# Design review: an antibody Fv against a DUF721 domain-containing protein

Target, a DUF721 domain-containing protein from a Flavobacteriales bacterium (residues unprefixed): MFRIFYFQHSELVVTRRKKINSLEDILKKISKKPKLKKKLDGVEALDQLNTILGKNLEAYITNKYFQNGIIYIHLSSSVLRSELSYQKQGLVESVNQNIGRKIVKDIVLK

Starting Fv (heavy chain H:, light chain L:, each numbered sequentially): VH: QVQLVQSGAEVKKPGSSVKVSCKASGGSLLITLIHWVRQAPGQGLEWIGRIFFFDDPRNYNQKFKGRATITADKSTSTAYMELSSLRSEDTAVYYCARPDFNLSGLLAYWGQGTLVTVSS VL: QIQLTQSPSSLSASVGDRVTITCSASSSVKYIYWYQQKPGKAPKAWIYYTNNLESGVPSRFSGSGSGTDYTLTISSLQPEDFATYYCQQDSDDPYTFGGGTKVEIK

The two are predicted to dock like this:
Amino acid sequence: MFRIFYFQHSELVVTRRKKINSLEDILKKISKKPKLKKKLDGVEALDQLNTILGKNLEAYITNKYFQNGIIYIHLSSSVLRSELSYQKQGLVESVNQNIGRKIVKDIVLK
Amino acid sequence: QVQLVQSGAEVKKPGSSVKVSCKASGGSLLITLIHWVRQAPGQGLEWIGRIFFFDDPRNYNQKFKGRATITADKSTSTAYMELSSLRSEDTAVYYCARPDFNLSGLLAYWGQGTLVTVSS
Amino acid sequence: QIQLTQSPSSLSASVGDRVTITCSASSSVKYIYWYQQKPGKAPKAWIYYTNNLESGVPSRFSGSGSGTDYTLTISSLQPEDFATYYCQQDSDDPYTFGGGTKVEIK
Repeated sequence: MFRIFYFQHSELVVTRRKKINSLEDILKKISKKPKLKKKLDGVEALDQLNTILGKNLEAYITNKYFQNGIIYIHLSSSVLRSELSYQKQGLVESVNQNIGRKIVKDIVLK
Repeated sequence: QVQLVQSGAEVKKPGSSVKVSCKASGGSLLITLIHWVRQAPGQGLEWIGRIFFFDDPRNYNQKFKGRATITADKSTSTAYMELSSLRSEDTAVYYCARPDFNLSGLLAYWGQGTLVTVSS
Repeated sequence: QIQLTQSPSSLSASVGDRVTITCSASSSVKYIYWYQQKPGKAPKAWIYYTNNLESGVPSRFSGSGSGTDYTLTISSLQPEDFATYYCQQDSDDPYTFGGGTKVEIK
């Protein structure tokens, strides 16, 4: 009983390692394509920004995009723009922390 | 140091209304959300709704449709939750709670709670 | 609305035991948050974004999961961990909480 469990467990681990290595190889090839990497970084950065700000602030965002390490946010309210600009370093830190990589250099409010 | 201070305990008769206050201090209050959550004796937590201080948008749990009213007074940094047509099952501790600005899904700060008892 | 089912509803364990609490969602959620509540006190934020500890939370606590199935684990139960633990979702309104898991020390 105990040996059978260990043998099956070992085979599962080997199978998962093989799948993980193959997936890692594919992801490495994707990451070496600069245009695709930039798109993926932008999607991830904007997704984490949405998560952090939540639904109530999203209602005032008329446009957002990511370019060259910078998140651009267009707001329908000058009061919110002013308040968020005061908080932008905290937002940059939170987005990068949630991603686990330093992708965002700055946030620009328009 | 974020603080939420609530009004004192209340005893109410069935069919009446109660209005609980929550005074917020610390952090940026302009972009603050205040949530209301209740807990009946020996029971779990139940979300009532939230208000965004900036522009007064309100979101309610449909369970409380027509009975709960959440408001805010920006000049005193105070949120209010009013519950009408009270029943005995509305007996609970009512909490206000506030997220951090950069972590909107987590209720990081809680008031001390307000016990509302509905009895004849 | 998304319902959260916690299991068990209560448990008794000895100091030093490994404790696991589950939170199962009726549909997929992005994140689960955890709260600790002691009798007579307001809940305290404990774990956010499924697996991140709030400041001051001991490292014996951990969170994990994805989709519909989430856990809170205490690797070595201490006397101060005696409390009720609640999971919460914010993926859809209304916010909902699990029914709670009361952890008692034998």

Every structure and binding outcome here is a prediction from a modelled interface, not a measurement.

Round 1. H:F54Y + H:F101L + H:N102Y scores below the starting design. Originally, H:F54 lies against Y60, V79 and L80, H:F101 covers L84, Q87 and L91, and H:N102 hydrogen-bonds to S94. The variant cannot be placed reliably, so which contacts suffer is unclear.

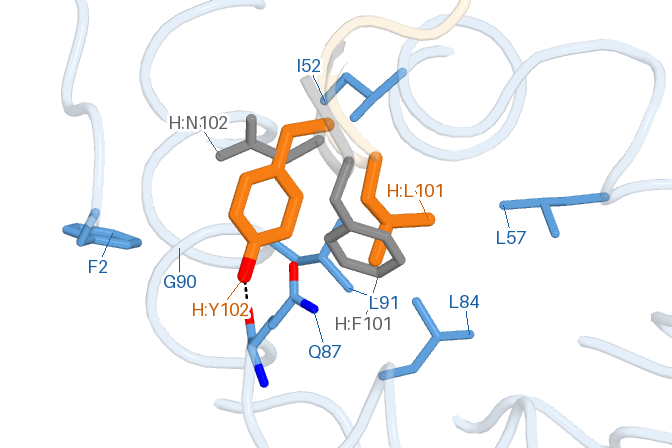
H:F101L and H:N102Y near L84, Q87 and L91, with old side chains gray, new ones orange and target residues blue. In every panel, a dashed line is a polar contact in that particular model; the text counts only contacts that most of the models share.

Round 2. H:I31Y + L:Y49T + L:D90W is expected to hurt binding. H:I31 starts against E83 and L:Y49 against T51 and N98, while L:D90 has no lasting contact. Threonine may lose the ring's packing, or the added bulk may crowd the site, but the new pose is uncertain.

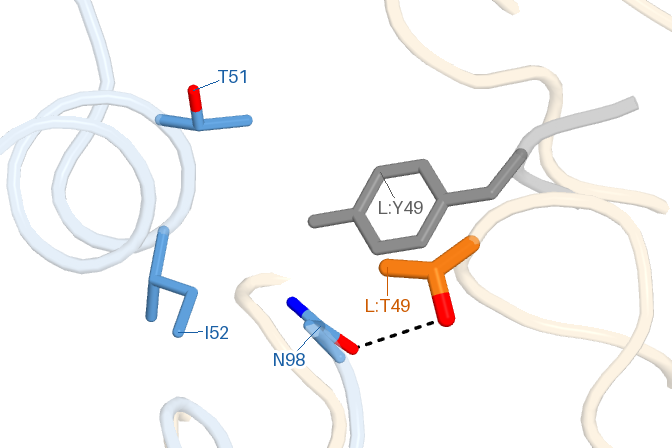
L:Y49T beside T51, I52 and N98.

Round 3. With H:F54Y alone, computed binding goes down. The change adds only a hydroxyl, yet no dependable pose emerges. In this background, the largely nonpolar patch of Y60, V79 and L80 may accommodate a polar tip poorly.

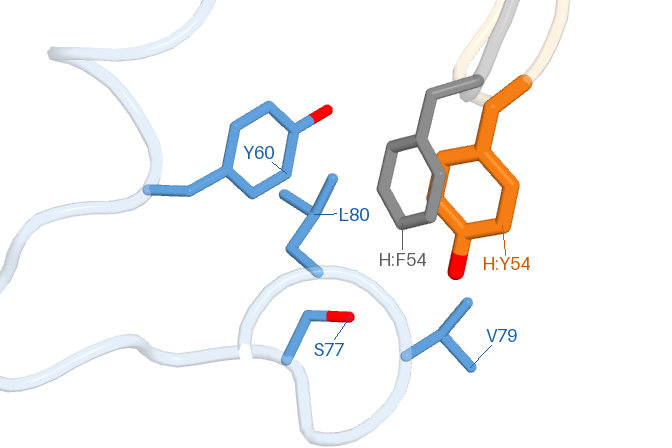
H:F54Y overlaid on the earlier pose, with Y60, S77, V79 and L80.

Round 4. H:F101T is predicted to destabilize the complex. A small polar side chain replaces the ring that covers L84, Q87 and L91. Lost hydrophobic packing is the likely cost, although the threonine's placement is unresolved.

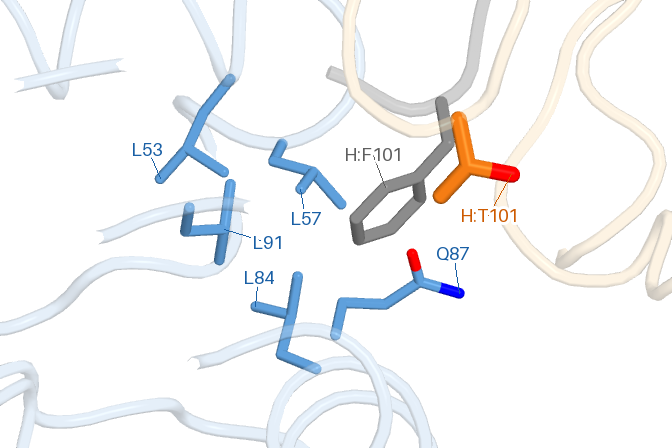
H:F101T among L57, L84, Q87 and L91.

Round 5. H:F52L + L:K30H + L:D92Q + L:D93K is predicted to diminish binding. It removes a ring from N56, L57 and Y60 and alters the salt-bridge partners of D47 (L:K30) and K55 (L:D93). L:D92 only grazes K55. No trustworthy pose results, but a lysine facing K55 is plausibly repelled.

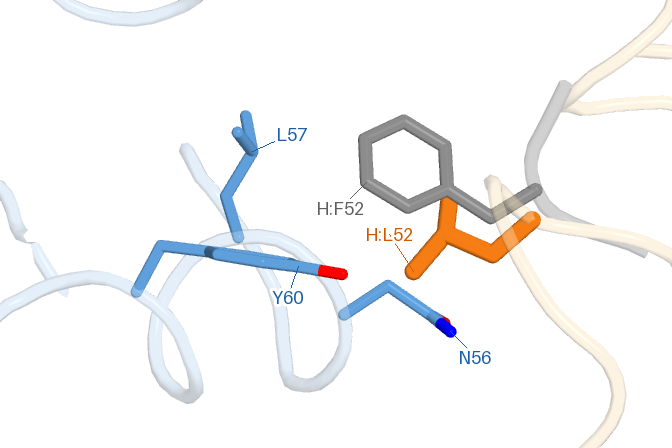
H:F52L superimposed on the earlier pose, with N56, L57 and Y60.

Round 6. L:K30R scores above the start and becomes the running best. Arginine keeps both the salt bridge to D47 and the hydrogen bond to T51. Elsewhere, H:N59 gains a hydrogen bond to N56, and H:S104 one to the G54 backbone. The longer side chain, with its forked charged tip, may let the Fv settle more favorably.

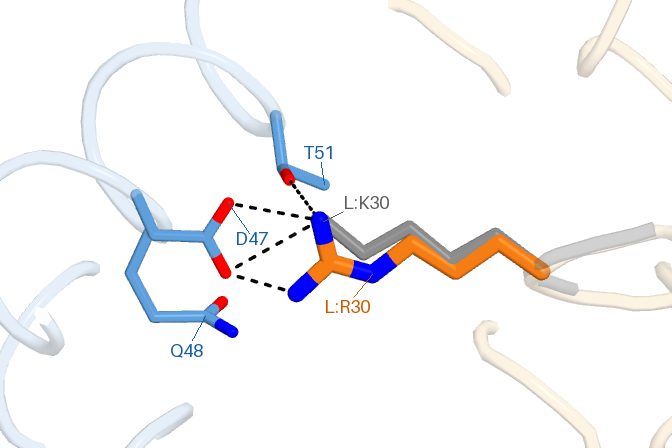
L:K30R with D47, Q48 and T51.

Round 7. H:L33P + H:F54Y + H:L103I leaves computed binding about level and is not kept. H:Y54 holds the nonpolar patch and hydrogen-bonds to S77, while H:P33 only brushes N56 and H:I103 loses a faint contact with I52. H:S28 trades its bond to E83 for one to Q87. Gains and losses may cancel.

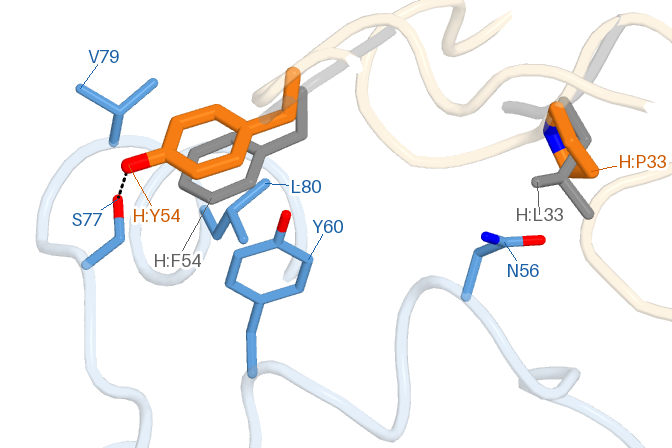
H:F54Y and H:L33P near N56, Y60 and S77, with the old binder overlaid on the new pose.

Round 8. H:L30W + H:F52V + H:D55K + H:F101W scores far below the running best. H:F52 and H:D55 both lie against Y60, the aspartate also hydrogen-bonding to it, while the tryptophans replace residues touching E83, Q87 and L91. Lost contacts and crowding are both possible, with no reliable pose to distinguish them.

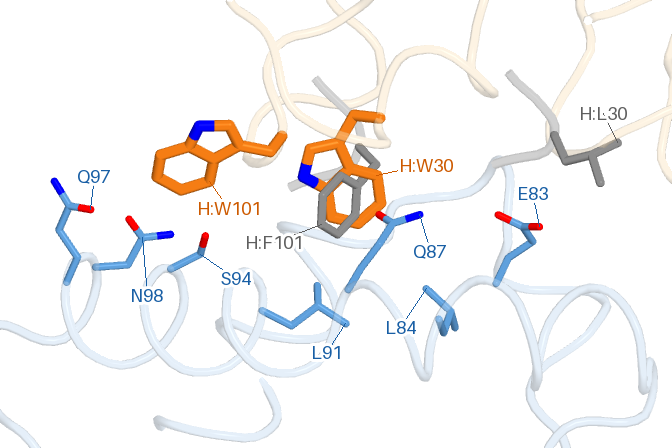
H:F101W and H:L30W with E83, L84, Q87 and L91.

Round 9. Computed binding falls sharply with H:R50S + H:F52M + H:S104N + L:S91Y. Beforehand, H:R50 and H:F52 engage N56, and H:S104 hydrogen-bonds to the backbone of T51, I52 and G54. So close an approach may leave little room for asparagine, though the variant's geometry is unsettled.

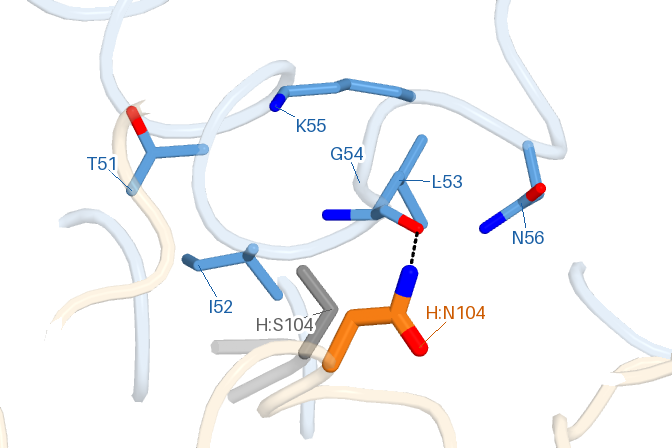
H:S104N along the target stretch from T51 to N56.

Round 10. H:F54Y, now alone on the L:K30R background, is expected to hurt binding badly. Phenylalanine fits against Y60, S77, V79 and L80, whereas tyrosine again yields no credible pose. Comparison with round 7 suggests that H:L33P, H:L103I or both help accommodate it.

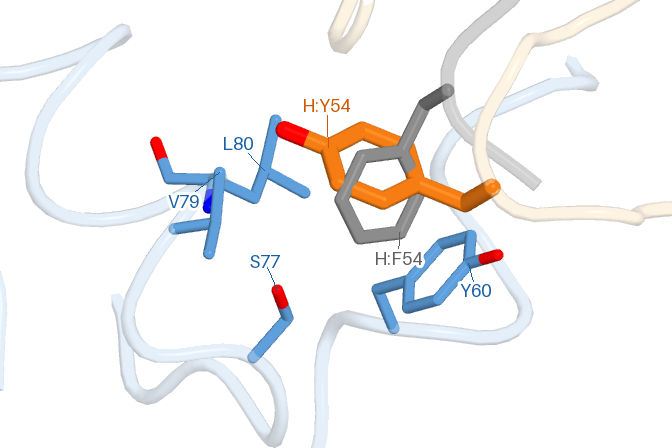
H:F54Y beside Y60, S77, V79 and L80.

Round 11. H:L33P + H:F101L + H:N102Y + L:N52R is predicted to boost binding, and all four changes carry forward. H:L101 keeps Q87 but releases L91. H:Y102 gives up the bond to S94, bonds to Q87 and lies across G90, L91 and S94, perhaps compensating for its smaller neighbor. H:P33 rests on N56, L:R52 grazes N98, and H:I31 now reaches L80 and L84. No single change can be credited.

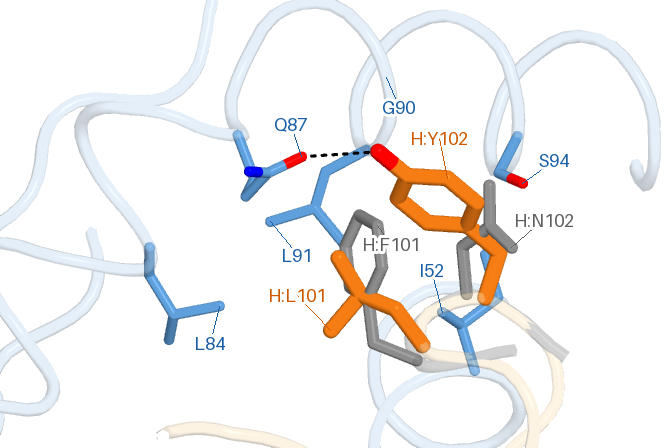
H:N102Y and H:F101L with Q87, G90, L91 and S94.

Round 12. With H:I31L + H:F54Y + H:L103I, computed binding goes up, giving a new running best. H:L31 keeps E83 and L84 and exchanges L80 for L57. H:Y54 retains the ring's packing and adds a hydrogen bond to S77, while H:I103 stays marginal at I52. As in round 7, tyrosine is tolerated alongside H:P33 and H:I103.

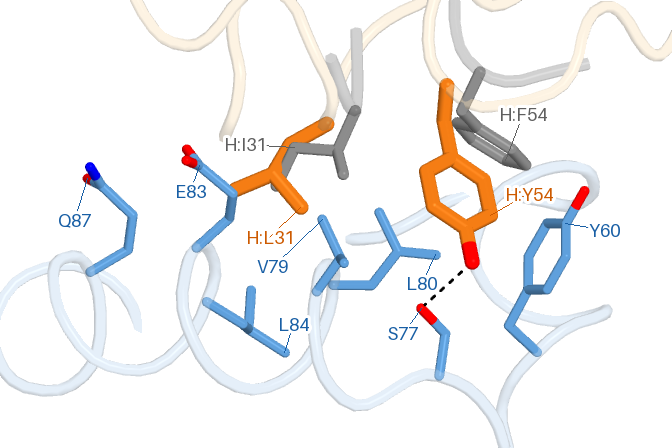
H:F54Y and H:I31L near Y60, S77, E83 and L84, with the old binder overlaid on the new pose.

Round 13. H:F53W + H:P57N + L:I32L + L:Y95W is predicted to stabilize the complex and is kept. Of these, only L:W95 gains a contact, lying against K55, which H:R50 and H:F52 now also touch. H:R50 loses its bond to N56. Enclosing the lysine's aliphatic stem may explain the gain, but indirect effects of the other changes remain possible.

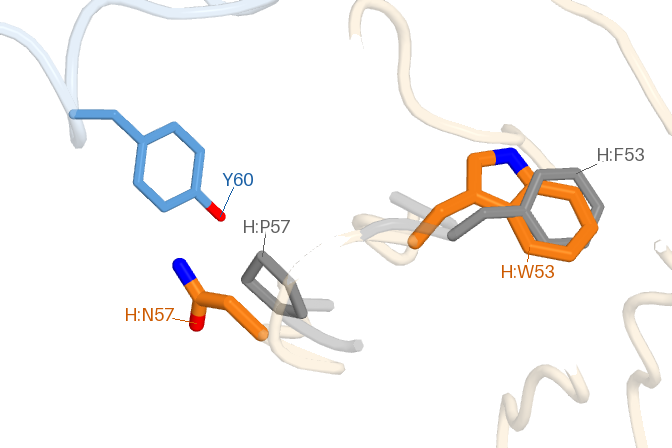
H:P57N and H:F53W with Y60.

Round 14. H:L31I + H:S104K + L:Y31F is predicted to diminish binding greatly. The pose moves, and H:K104 holds only I52, whereas serine also bonds to the T51 and G54 backbone and nestles against L53 and N56. L:F31 loses T51 and H:I31 loses E83. Lysine is probably too long for the serine's niche.

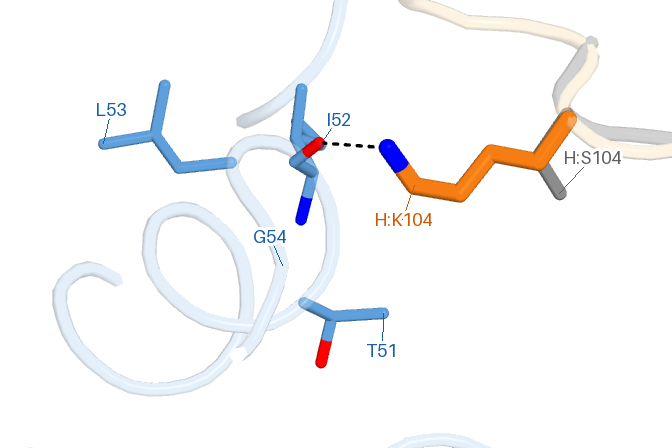
H:S104K with T51, I52, L53 and G54, the old binder superimposed on the new pose.

Round 15. H:L29I + H:R58T + L:D92T scores about even with the running best and is not adopted. None of these positions holds the target steadily before or after, which fits the neutral result.

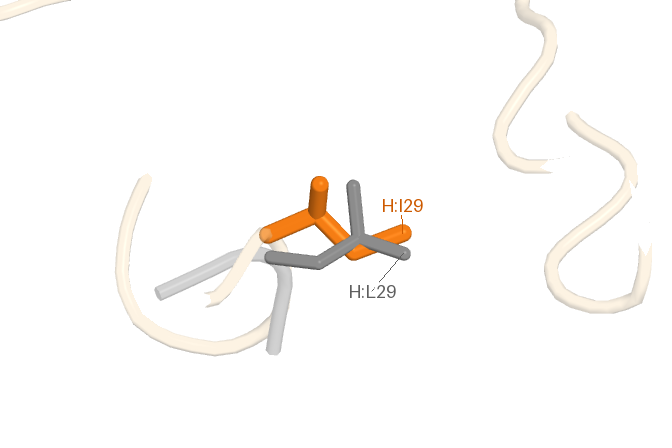
H:L29I, with no target residue near enough to show.

Round 16. H:S28D + H:L30D + H:P33S + H:S104Y is predicted to destabilize the complex severely. The variant has no convincing placement. Possible causes are repulsion between H:D30 and E83, loss of the proline's packing against N56, and a bulky ring where H:S104 meets the target backbone.

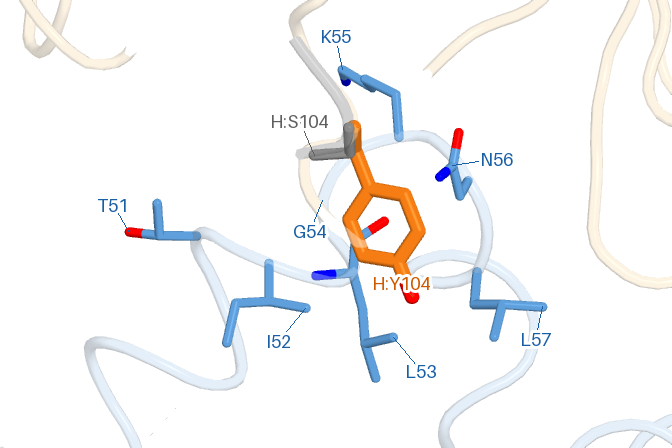
H:S104Y overlaid on the earlier pose, with target residues T51 through L57.

Round 17. H:F52L + H:Y54H + H:L106Y + L:P94E scores below the running best. H:L52 keeps N56 and Y60 but loses K55, and H:H54 keeps Y60 and L80 but loses S77. The other two positions stay off the target. New bonds from H:R50 to N56 and the L:S91 backbone to K55 apparently do not offset the lost contacts.

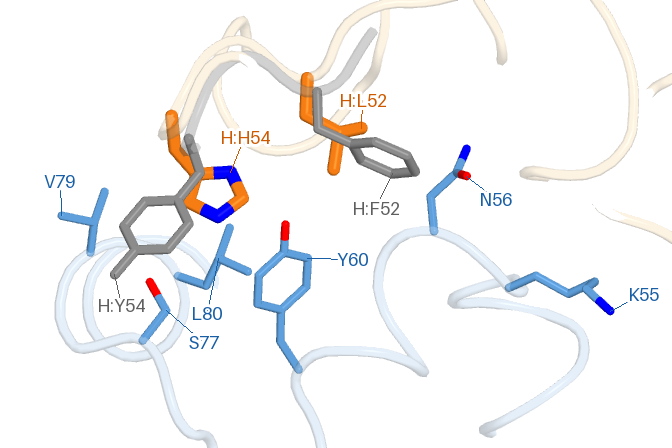
H:Y54H and H:F52L with K55, N56, Y60, S77 and L80.

Round 18. Computed binding drops steeply with H:R50Y + H:Y54N + H:D55P + H:L101D. The replaced residues contact K55, Y60, S77, L80 and Q87, and their successors cannot be placed with confidence. Stripping Y60 of partners and putting a charge in leucine's place are plausible costs.

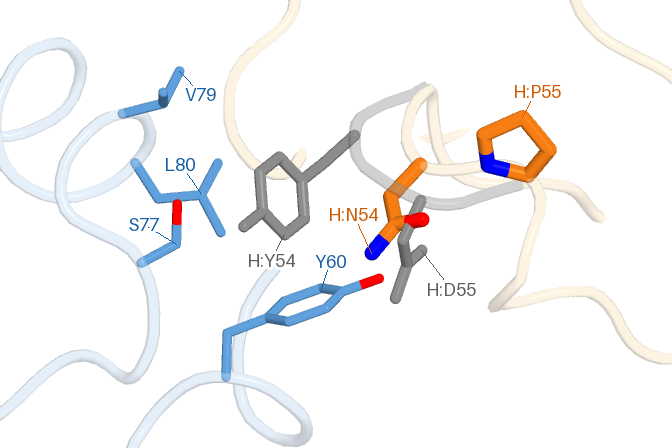
H:Y54N and H:D55P overlaid on the earlier pose, with Y60, S77, V79 and L80.

The best design overall comes from round 13. It combines the changes of rounds 6, 11, 12 and 13 and scores far above the start, with a confidently modelled interface.

Final Fv: VH: QVQLVQSGAEVKKPGSSVKVSCKASGGSLLLTPIHWVRQAPGQGLEWIGRIFWYDDNRNYNQKFKGRATITADKSTSTAYMELSSLRSEDTAVYYCARPDLYISGLLAYWGQGTLVTVSS VL: QIQLTQSPSSLSASVGDRVTITCSASSSVRYLYWYQQKPGKAPKAWIYYTNRLESGVPSRFSGSGSGTDYTLTISSLQPEDFATYYCQQDSDDPWTFGGGTKVEIK

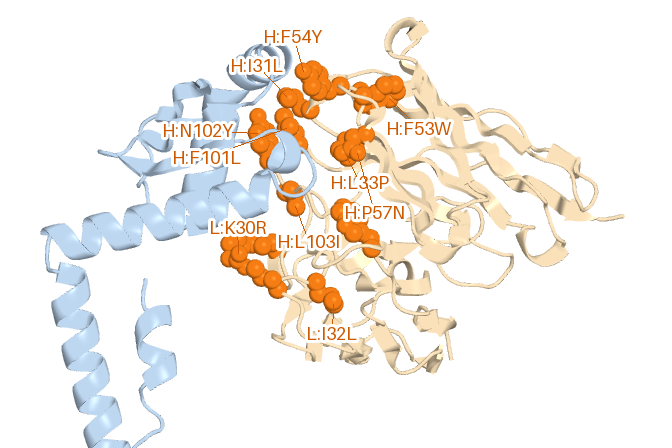
The final complex, with the target pale blue, the binder pale orange and side chains changed from the start as orange spheres.

The predictions favor a heavy chain that supplies most of the interface, with a small polar serine at H:104 bonding to the backbone around T51 to G54. They favor aromatic rings at H:52 and H:54 around Y60, supported by H:D55. Tyrosine at H:54 can reach S77, but is tolerated only in designs carrying H:P33 and H:I103. Along the E83 to S94 helix, they favor aliphatic residues at H:30 and H:31 and a hydrophobic H:101 beside H:Y102. In the light chain, they favor L:R30 facing D47, the only gain isolated to one change, with tyrosines against T51, L:R52 at N98 and L:W95 against K55.

The predictions disfavor small polar or charged residues at H:101, larger ones at H:104, loss of the H:52 ring, and new like charges near K55 or E83. Apart from H:F101T, these warnings rest on combined changes and are less certain for any one position.